# Substitutions in a minibinder against a DUF2612 domain-containing protein

The target is a DUF2612 domain-containing protein from Paracoccaceae.

Target sequence: MAYAFPLTVAQFADILPIRELAFDIPEALELSETGGGEVLRADLGTRLWRGTVALGDMTSAETDEVMAMLDVLRRANGAFMFYDVRRPGPRLDPNGAILGAVSPTLMAINANLRDIRLQALPASYGLRRGDYLAFTYGSNPTRYALHRIAQPATANASGQTGWIEVSPSIRPGAVAGTAVSLIKASCKAIIVPGSVNPGRSKATLTMGVSFDFLQTLR

Starting binder sequence: SYTEEEERFIEQIMSIRGYSLKAYLEAAYFFRMLAEARRGKLSEEEVEYYRRLAELSLDKARELMQ

Predicted complex (target, then binder):
């Protein structure tokens, strides 16, 4: 009775008392500064979500729960679903109350792999730059796509959007009809090897626990 | 011999950890343990993927020791 991986957000992300979070997808510009810019920019298709989690002070009970899960993830072959906890839902619907139980889906994926259309949204549902969306694709293993909306969109009376640019680009294998997550939109990540700071205990609190994470495409 | 995906994944780890012998050895150990712990739970292709990541990390570590 081993854990099933990746761990769900309920099993890991949502139990963390996060004090500080970096959640970002780096541009390829760092690589271009050394080699000749435009070629590297054109060639870099693989960008991975990454960041740092710093936890708040934890009681002994909180520490026991969190460190047990970190031990599983840092030493066992585990991955976890993770999301930008600062933005759990769209800017105009941060708790998902407007979305409710509606399950939007991919309506279309543009051949350029940069634009999508969504369907089955509430009429007039608003999406803004910086909103996240996620969906699965592929098989054996299932892969997890996470994207940031790069242009605003509003669903029409039929619950459909026009083309919406996203970043990073859509990977091959995404299929129209697939369910889209707008609430706690997540990627699959690993703890970066060697990055766990186990903190220090002082009196009844554990302080300074942190780790880095990196999206895995497998 | 390594795929672009494999090389970029290790490169991204090193961009976070720094390009050091220690970081490459930690990654090699991590991916070796990952491949061993998942033996029997994943396809041979998936286990081989993690094993190759461990070997790539070791190759980079050896380059730094020269």
């Amino acid at each position: 009775m081993a854990y099933a991986f990746p761990l769900t957000v309920a099993q890991f992300a949502d139990i963390l008392p996060i004090r500080e979070l970096a959640f970002d997808i780096p541009e390829a510009l760092e690589l271009s500064e050394t080699g000749g810019g435009e070629v590297l920019r054109a060639d870099l298709g693989t960008r991975l979500w990454r960041g740092t989690v710093a936890l708040g002070d934890m009681t002994s009970a909180e520490t026991d729960e969190v460190m047990a899960m970190l031990d599983v993830l840092r030493r066992a072959n585990g991955a976890f679903m993770f999301y930008d906890v600062r933005r759990p839902g769209p800017r105009l619907d941060p708790n998902g109350a407007i979305l409710g139980a509606v399950s939007p889906t991919l309506m279309a994926i543009n051949a350029n792999l940069r634009d999508i259309r969504l369907q089955a949204l509430p009429a007039s549902y608003g999406l803004r730059r910086g909103d996240y969306l996620a969906f699965t694709y592929g098989s054996n293993p299932t892969r997890y796509a996470l994207h940031r909306i790069a242009q605003p969109a509003t669903a029409n009376a039929s619950g459909q959007t026009g083309w919406i640019e996203v970043s990073p680009s859509i990977r091959p294998g995404a299929v129209a009809g697939t369910a889209v997550s707008l609430i706690k939109a997540s990627c699959k990540a690993i703890i970066v090897p060697g990055s766990v700071n186990p903190g220090r205990s002082k009196a009844t609190l554990t302080m300074g626990v942190s780790f880095d994470f990196l999206q895995t495409l497998r | 011999s390594y795929t672009e995906e494999e090389e970029r994944f290790i490169e991204q780890i090193m961009s976070i950890r720094g390009y050091s012998l220690k970081a490459y050895l930690e990654a090699a150990y991590f991916f070796r343990m990952l491949a061993e712990a998942r033996r029997g739970k994943l396809s041979e292709e998936e286990v081989e993927y993690y094993r190759r990541l461990a070997e790539l990390s070791l190759d980079k570590a050896r380059e730094l020791m020269q």

Every structure and outcome here comes from a computed prediction of the interface, not from a measurement.

## Mutant 1: F9P

F9, on the binder's first helix, rests against target L48, I190, L214 and T216. With proline there, the design is expected to be a far weaker binder than the start, which remains the current lead. No reliable bound arrangement emerges. Proline removes the ring from a largely hydrophobic patch and cannot donate a helical hydrogen bond, so both packing and backbone probably suffer.

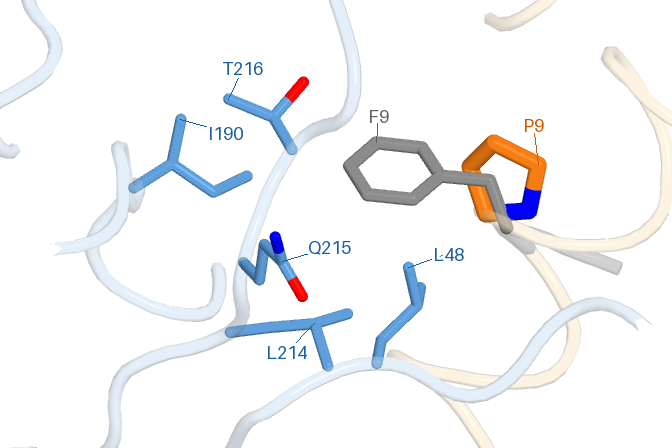
F9P overlaid on the earlier pose, with the old side chain in gray, the new one in orange, and target L48, I190, L214 and T216 in blue. Dashes in these pictures mark polar contacts in a single prediction; the discussion ignores those that don't recur across predictions.

## Mutant 2: E4R+R17P

Binder E4 has no persistent target contact, whereas R17, at the end of helix 1, lies against target V192, G194 and S195 and hydrogen bonds to the G194 backbone. Much weaker binding is predicted for the pair, and it is dropped. The complex is too uncertain to interpret. Losing the arginine's contacts is the likelier cause, although the two substitutions cannot be separated.

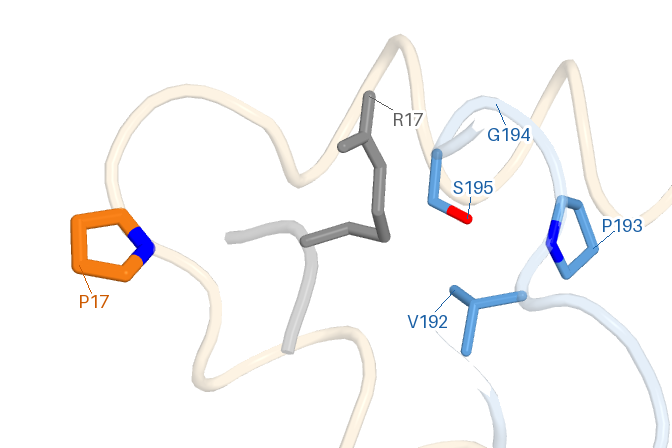
R17P overlaid on the earlier pose, beside target V192, P193, G194 and S195.

## Mutant 3: M33E+S43P

M33, on binder helix 2, only grazes target R75, and S43 sits in a binder loop without a regular partner. This mutant is expected to be a stronger binder and becomes the current lead. E33 forms a salt bridge with R75, while P43 stays clear of the target. Target R218 also gains packing from binder E5 and a salt bridge from binder E46. Charge pairing is a plausible explanation, but proline may contribute by stiffening the loop.

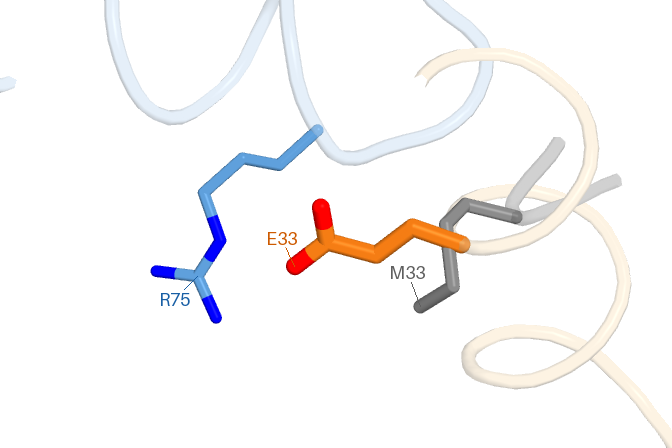
M33E beside target R75.

## Mutant 4: R38G

In the current lead, R38 on helix 2 leans on target A76. Removing its side chain gives a large gain in predicted binding, and R38G is carried forward. G38 only brushes A76, but binder L34 now reaches target R74 and R75, and binder A27 meets target P193. The E46 salt bridge is lost, as is the contact of binder Q12 with target L214. The bulky arginine may have kept helix 2 from settling against the target.

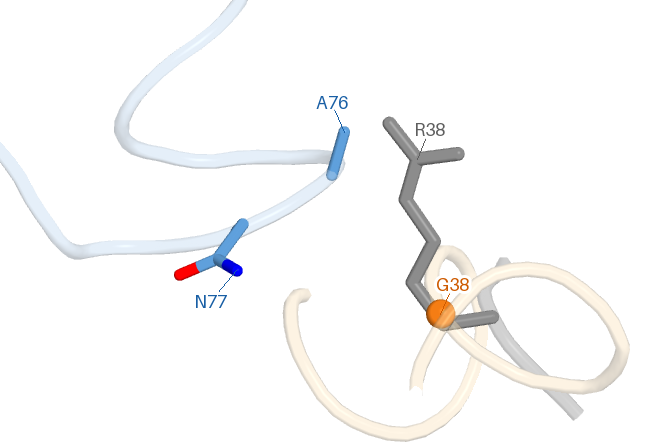
R38G with target A76 and N77.

## Mutant 5: R8P+A37I

Both binder residues make only glancing contacts, R8 on helix 1 with target L44 and T46, and A37 on helix 2 with target R75 and A76. The double mutant is expected to be a far weaker binder than the current lead and is set aside. It has no dependable placement on the target. Proline could distort helix 1, isoleucine could crowd the target beside helix 2, or both.

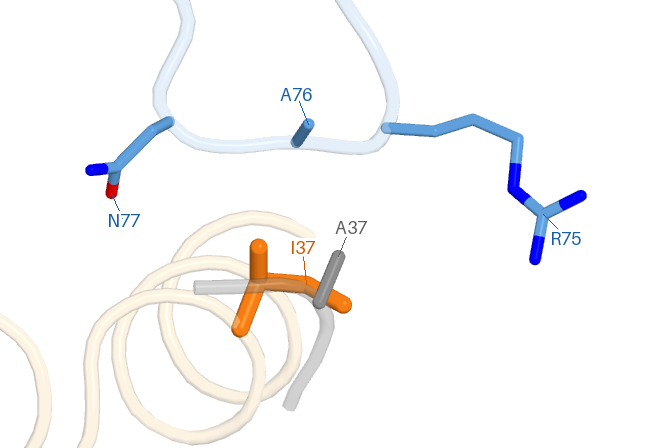
A37I with target R75, A76 and N77.

## Mutant 6: L34K

Binder L34 nestles against target R74, R75 and G78. Lysine here makes for a much weaker predicted binder, so leucine stays. With no trustworthy complex to inspect, the inference is chemical: a positive charge replaces a hydrophobic contact right beside two target arginines.

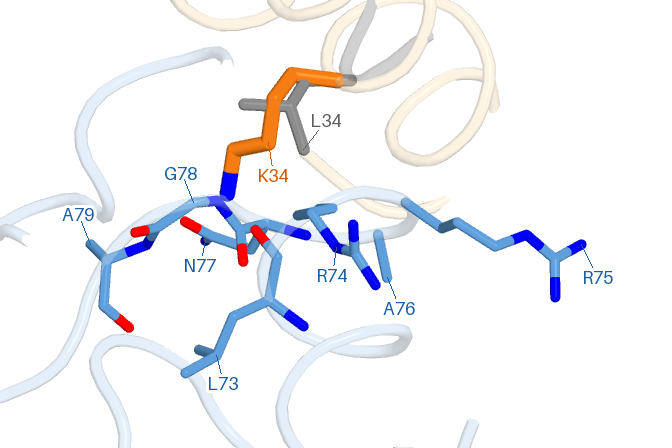
L34K overlaid on the earlier pose, with target residues L73 through A79.

## Mutant 7: R17E

R17 in the current lead lies along target V192 and G194, hydrogen bonding to the backbone of P193 and G194. The charge reversal is expected to weaken binding greatly and is not kept. The binder's position becomes uncertain. Glutamate cannot donate hydrogen bonds to backbone carbonyls as arginine can, and nearby target D212 may repel it.

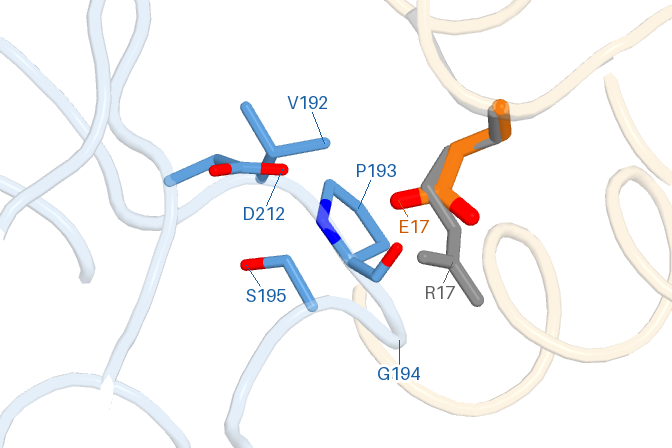
R17E overlaid on the earlier pose, near target V192, P193, G194 and D212.

## Mutant 8: F9I

The ring of binder F9 still covers target L48, I190, L214 and T216. Isoleucine yields what is expected to be a far weaker binder, leaving the current lead in place. No convincing docking is found. Since isoleucine is hydrophobic and fits a helix much better than proline, the patch seems to need the reach and flat face of a ring.

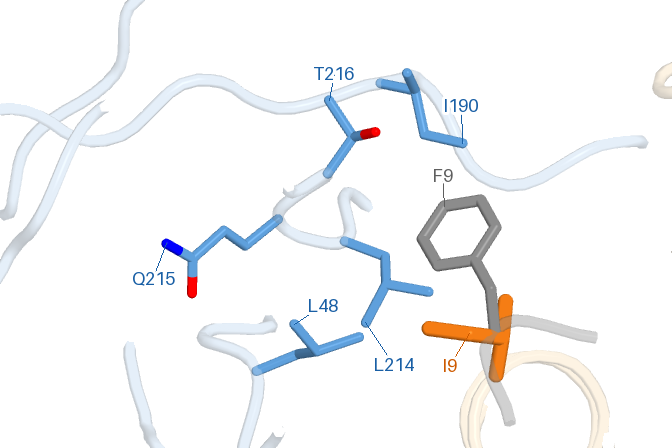
F9I with target L48, I190, L214 and T216.

## Mutant 9: I16Y

I16, on binder helix 1, sits among target R50, V192 and L214. Predicted binding falls sharply with tyrosine, and isoleucine is retained. Y16 keeps R50 and V192, trades L214 for target D212, and hydrogen bonds to target T52 and the G51 backbone. Meanwhile, binder R17 loses its bond to the target P193 backbone. The new polar contacts apparently do not repay the lost hydrophobic fit and the disturbance next door.

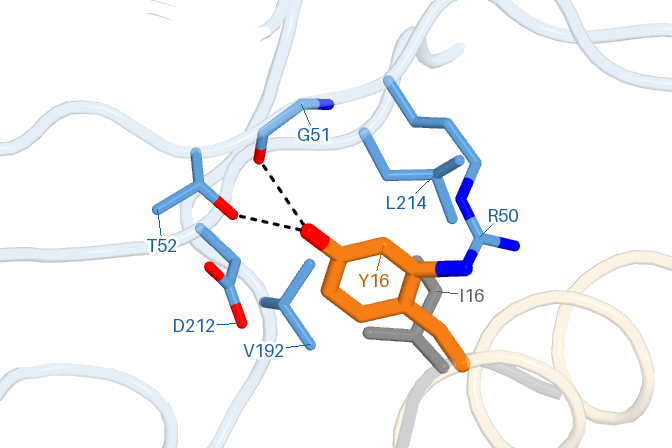
I16Y among target R50, G51, T52, V192, D212 and L214.

## Mutant 10: F9R

Arginine takes the place of binder F9 against target L48, I190, L214 and T216. The expected result is a much weaker binder than the current lead, so F9 stays. Its contacts cannot be assigned with confidence. Arginine has ample length, but burying its charge among leucines and isoleucine is probably costly.

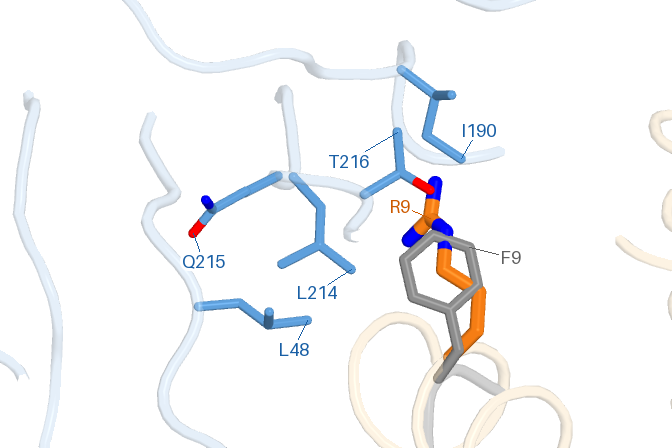
F9R overlaid on the earlier pose, with target L48, I190, L214 and T216.

## Mutant 11: A27G+L42M

A27 on binder helix 2 contacts target P193, and L42 in the following loop just reaches target N77. Together the substitutions are expected to give a far weaker binder, and neither is kept. M42 engages N77 more fully, but G27 hardly meets P193 and binder L34 loses target R74. Binder Q12 and E46 regain their contacts with target L214 and R218, respectively. Glycine may cost both packing and helix stability, though methionine could also shift the fit.

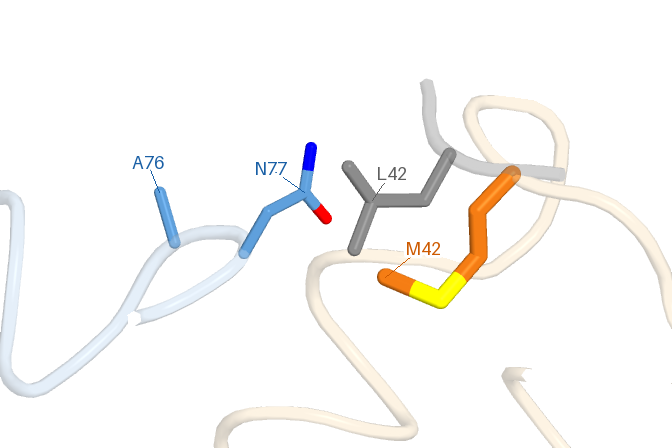
L42M with target A76 and N77.

## Mutant 12: A37L

The methyl side chain of binder A37 lies at the edge of contact with target R75 and A76. With leucine, expected binding is much weaker, and the current lead stands. L37 touches those residues no more firmly. Binder R17 picks up target S195, but binder L34 loses R74 and R75, and binder F31 loses target P193. Extra bulk here seems to lever helix 2 away from its better contacts.

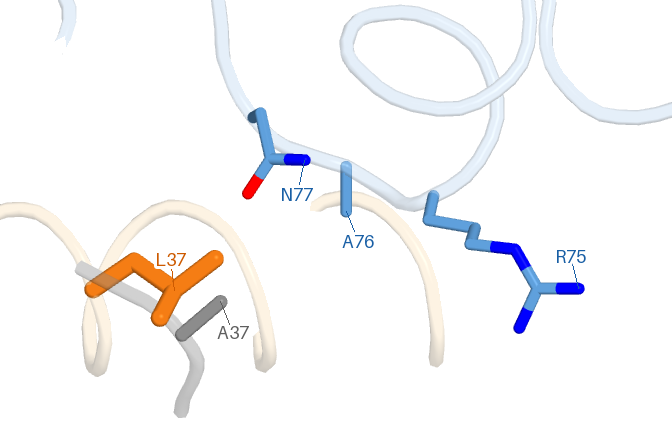
A37L beside target R75, A76 and N77.

## Mutant 13: R17I+Y19N

Binder R17 contacts target V192 and bonds to the backbone of P193 and G194, while Y19, in the adjoining binder loop, has no consistent partner. This pair is predicted to bind far more weakly and is discarded. It yields no reliable complex. Isoleucine cannot supply arginine's side-chain hydrogen bonds, which fits the other substitutions at 17, but a cost from Y19N cannot be excluded.

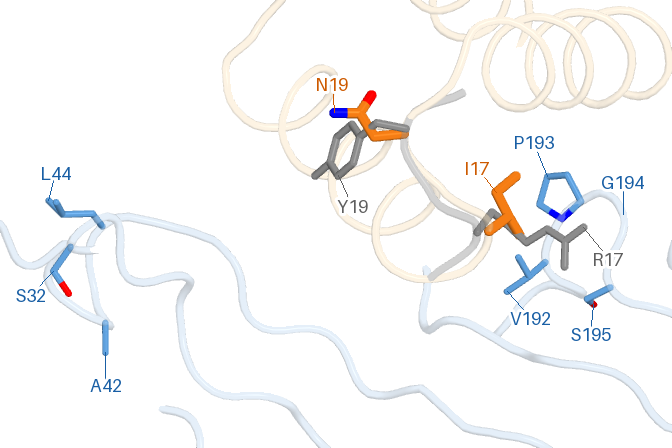
R17I+Y19N with target S32, A42, L44 and V192 through S195.

## Mutant 14: F9Y

This substitution adds a hydroxyl to the binder ring that lies on target L48, I190, L214 and T216. Expected binding is essentially unchanged, and the current lead keeps phenylalanine. Y9 preserves all four contacts, adds target Q215, and hydrogen bonds to the backbone of L214 and Q215. Elsewhere, binder R17 gains target S195 and binder L34 loses target R74. The aromatic ring appears to be what matters, with no net benefit from the extra bonds.

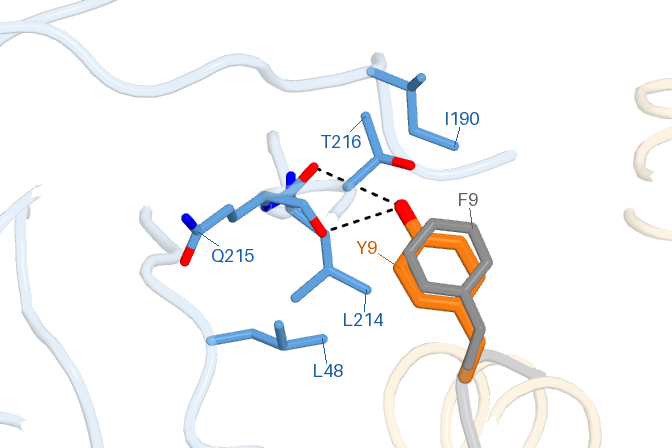
F9Y with target L48, I190, L214, Q215 and T216.

## Mutant 15: I16K+Y49E

Binder I16 fits against target R50, V192 and L214, and Y49 on helix 3 lies against target R218. A far weaker binder is expected from these two substitutions, so both are left behind. The bound geometry is unresolved. Lysine would put a positive charge in a partly hydrophobic site beside R50, and glutamate would give up the ring against R218, even if it could pair with that charge. Either may be responsible.

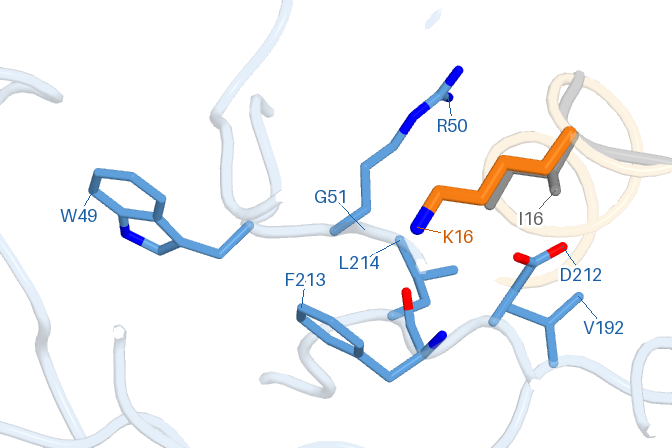
I16K overlaid on the earlier pose, near target R50, V192, D212 and L214.

## Mutant 16: A37G

Binder A37 makes only light contact with target R75 and A76. The glycine version is expected to be a stronger binder and takes over as the current lead. G37 itself still only skims that pair, but binder L34 adds A76, and binder Y50 hydrogen bonds to the backbone of target N77. Taken with leucine and isoleucine at this position, that suggests less bulk lets the neighbouring residues approach more closely.

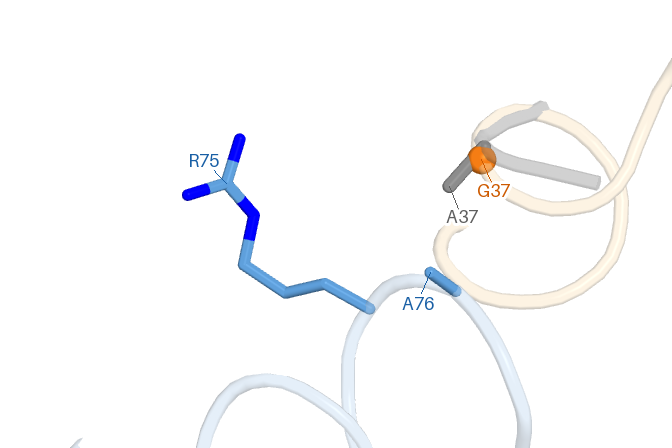
A37G with target R75 and A76.

## Mutant 17: L34A

Binder L34 now spans target R74, R75, A76 and G78. Trimming it to alanine gives a much weaker predicted binder, and the current lead is unchanged. A34 contacts only target N77. A few contacts appear elsewhere, including the salt bridge from binder E46 to target R218, but binder F30, F31 and L42 lose target I191, P193 and F5, respectively. Leucine probably seats this whole region, a job that neither alanine nor lysine seems able to do.

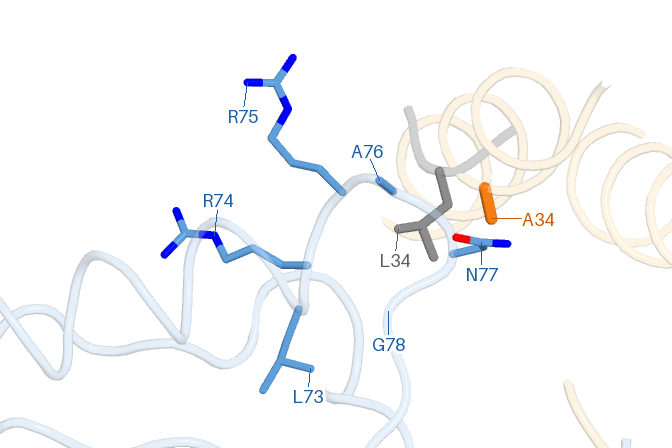
L34A with target residues L73 through G78.

## The best design and what the target favors

The best design is mutant 16, which carries M33E+A37G+R38G+S43P. It is expected to be a far stronger binder than the start, and its interface is predicted with confidence.

Final binder sequence: SYTEEEERFIEQIMSIRGYSLKAYLEAAYFFRELAEGGRGKLPEEEVEYYRRLAELSLDKARELMQ

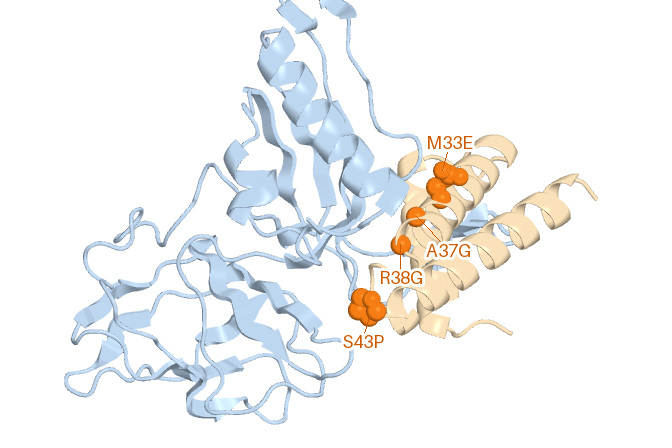
The whole final complex, with the target in pale blue, the binder in pale orange, and the side chains that differ from the start as orange spheres.

On binder helix 1, the predictions favor an aromatic ring at 9, either phenylalanine or tyrosine, over target L48, I190, L214 and T216. They favor a compact hydrophobic side chain, isoleucine, at 16 against target V192 and L214, and arginine at 17 to hydrogen bond with the target backbone at P193 and G194.

On helix 2, they favor leucine at 34 against the target stretch from R74 to G78, with glycine at 37 and 38, apparently to allow a close approach. Binder A27, F30 and F31 gather around target P193, although none is tested alone. E33 and P43 are supported only as a pair, and the salt bridge from E33 to target R75 is not among the final contacts.

The predictions disfavor charge at 9 or 34, a small side chain at 34, an acid at 17, tyrosine at 16 and bulk at 37 or 38. Every mutant with proline in helix 1 also fares poorly. Additional hydrogen bonds do not by themselves improve predicted binding: this target appears to favor well-fitted hydrophobic anchors, the backbone bonds of R17, and room for helix 2 to lie close.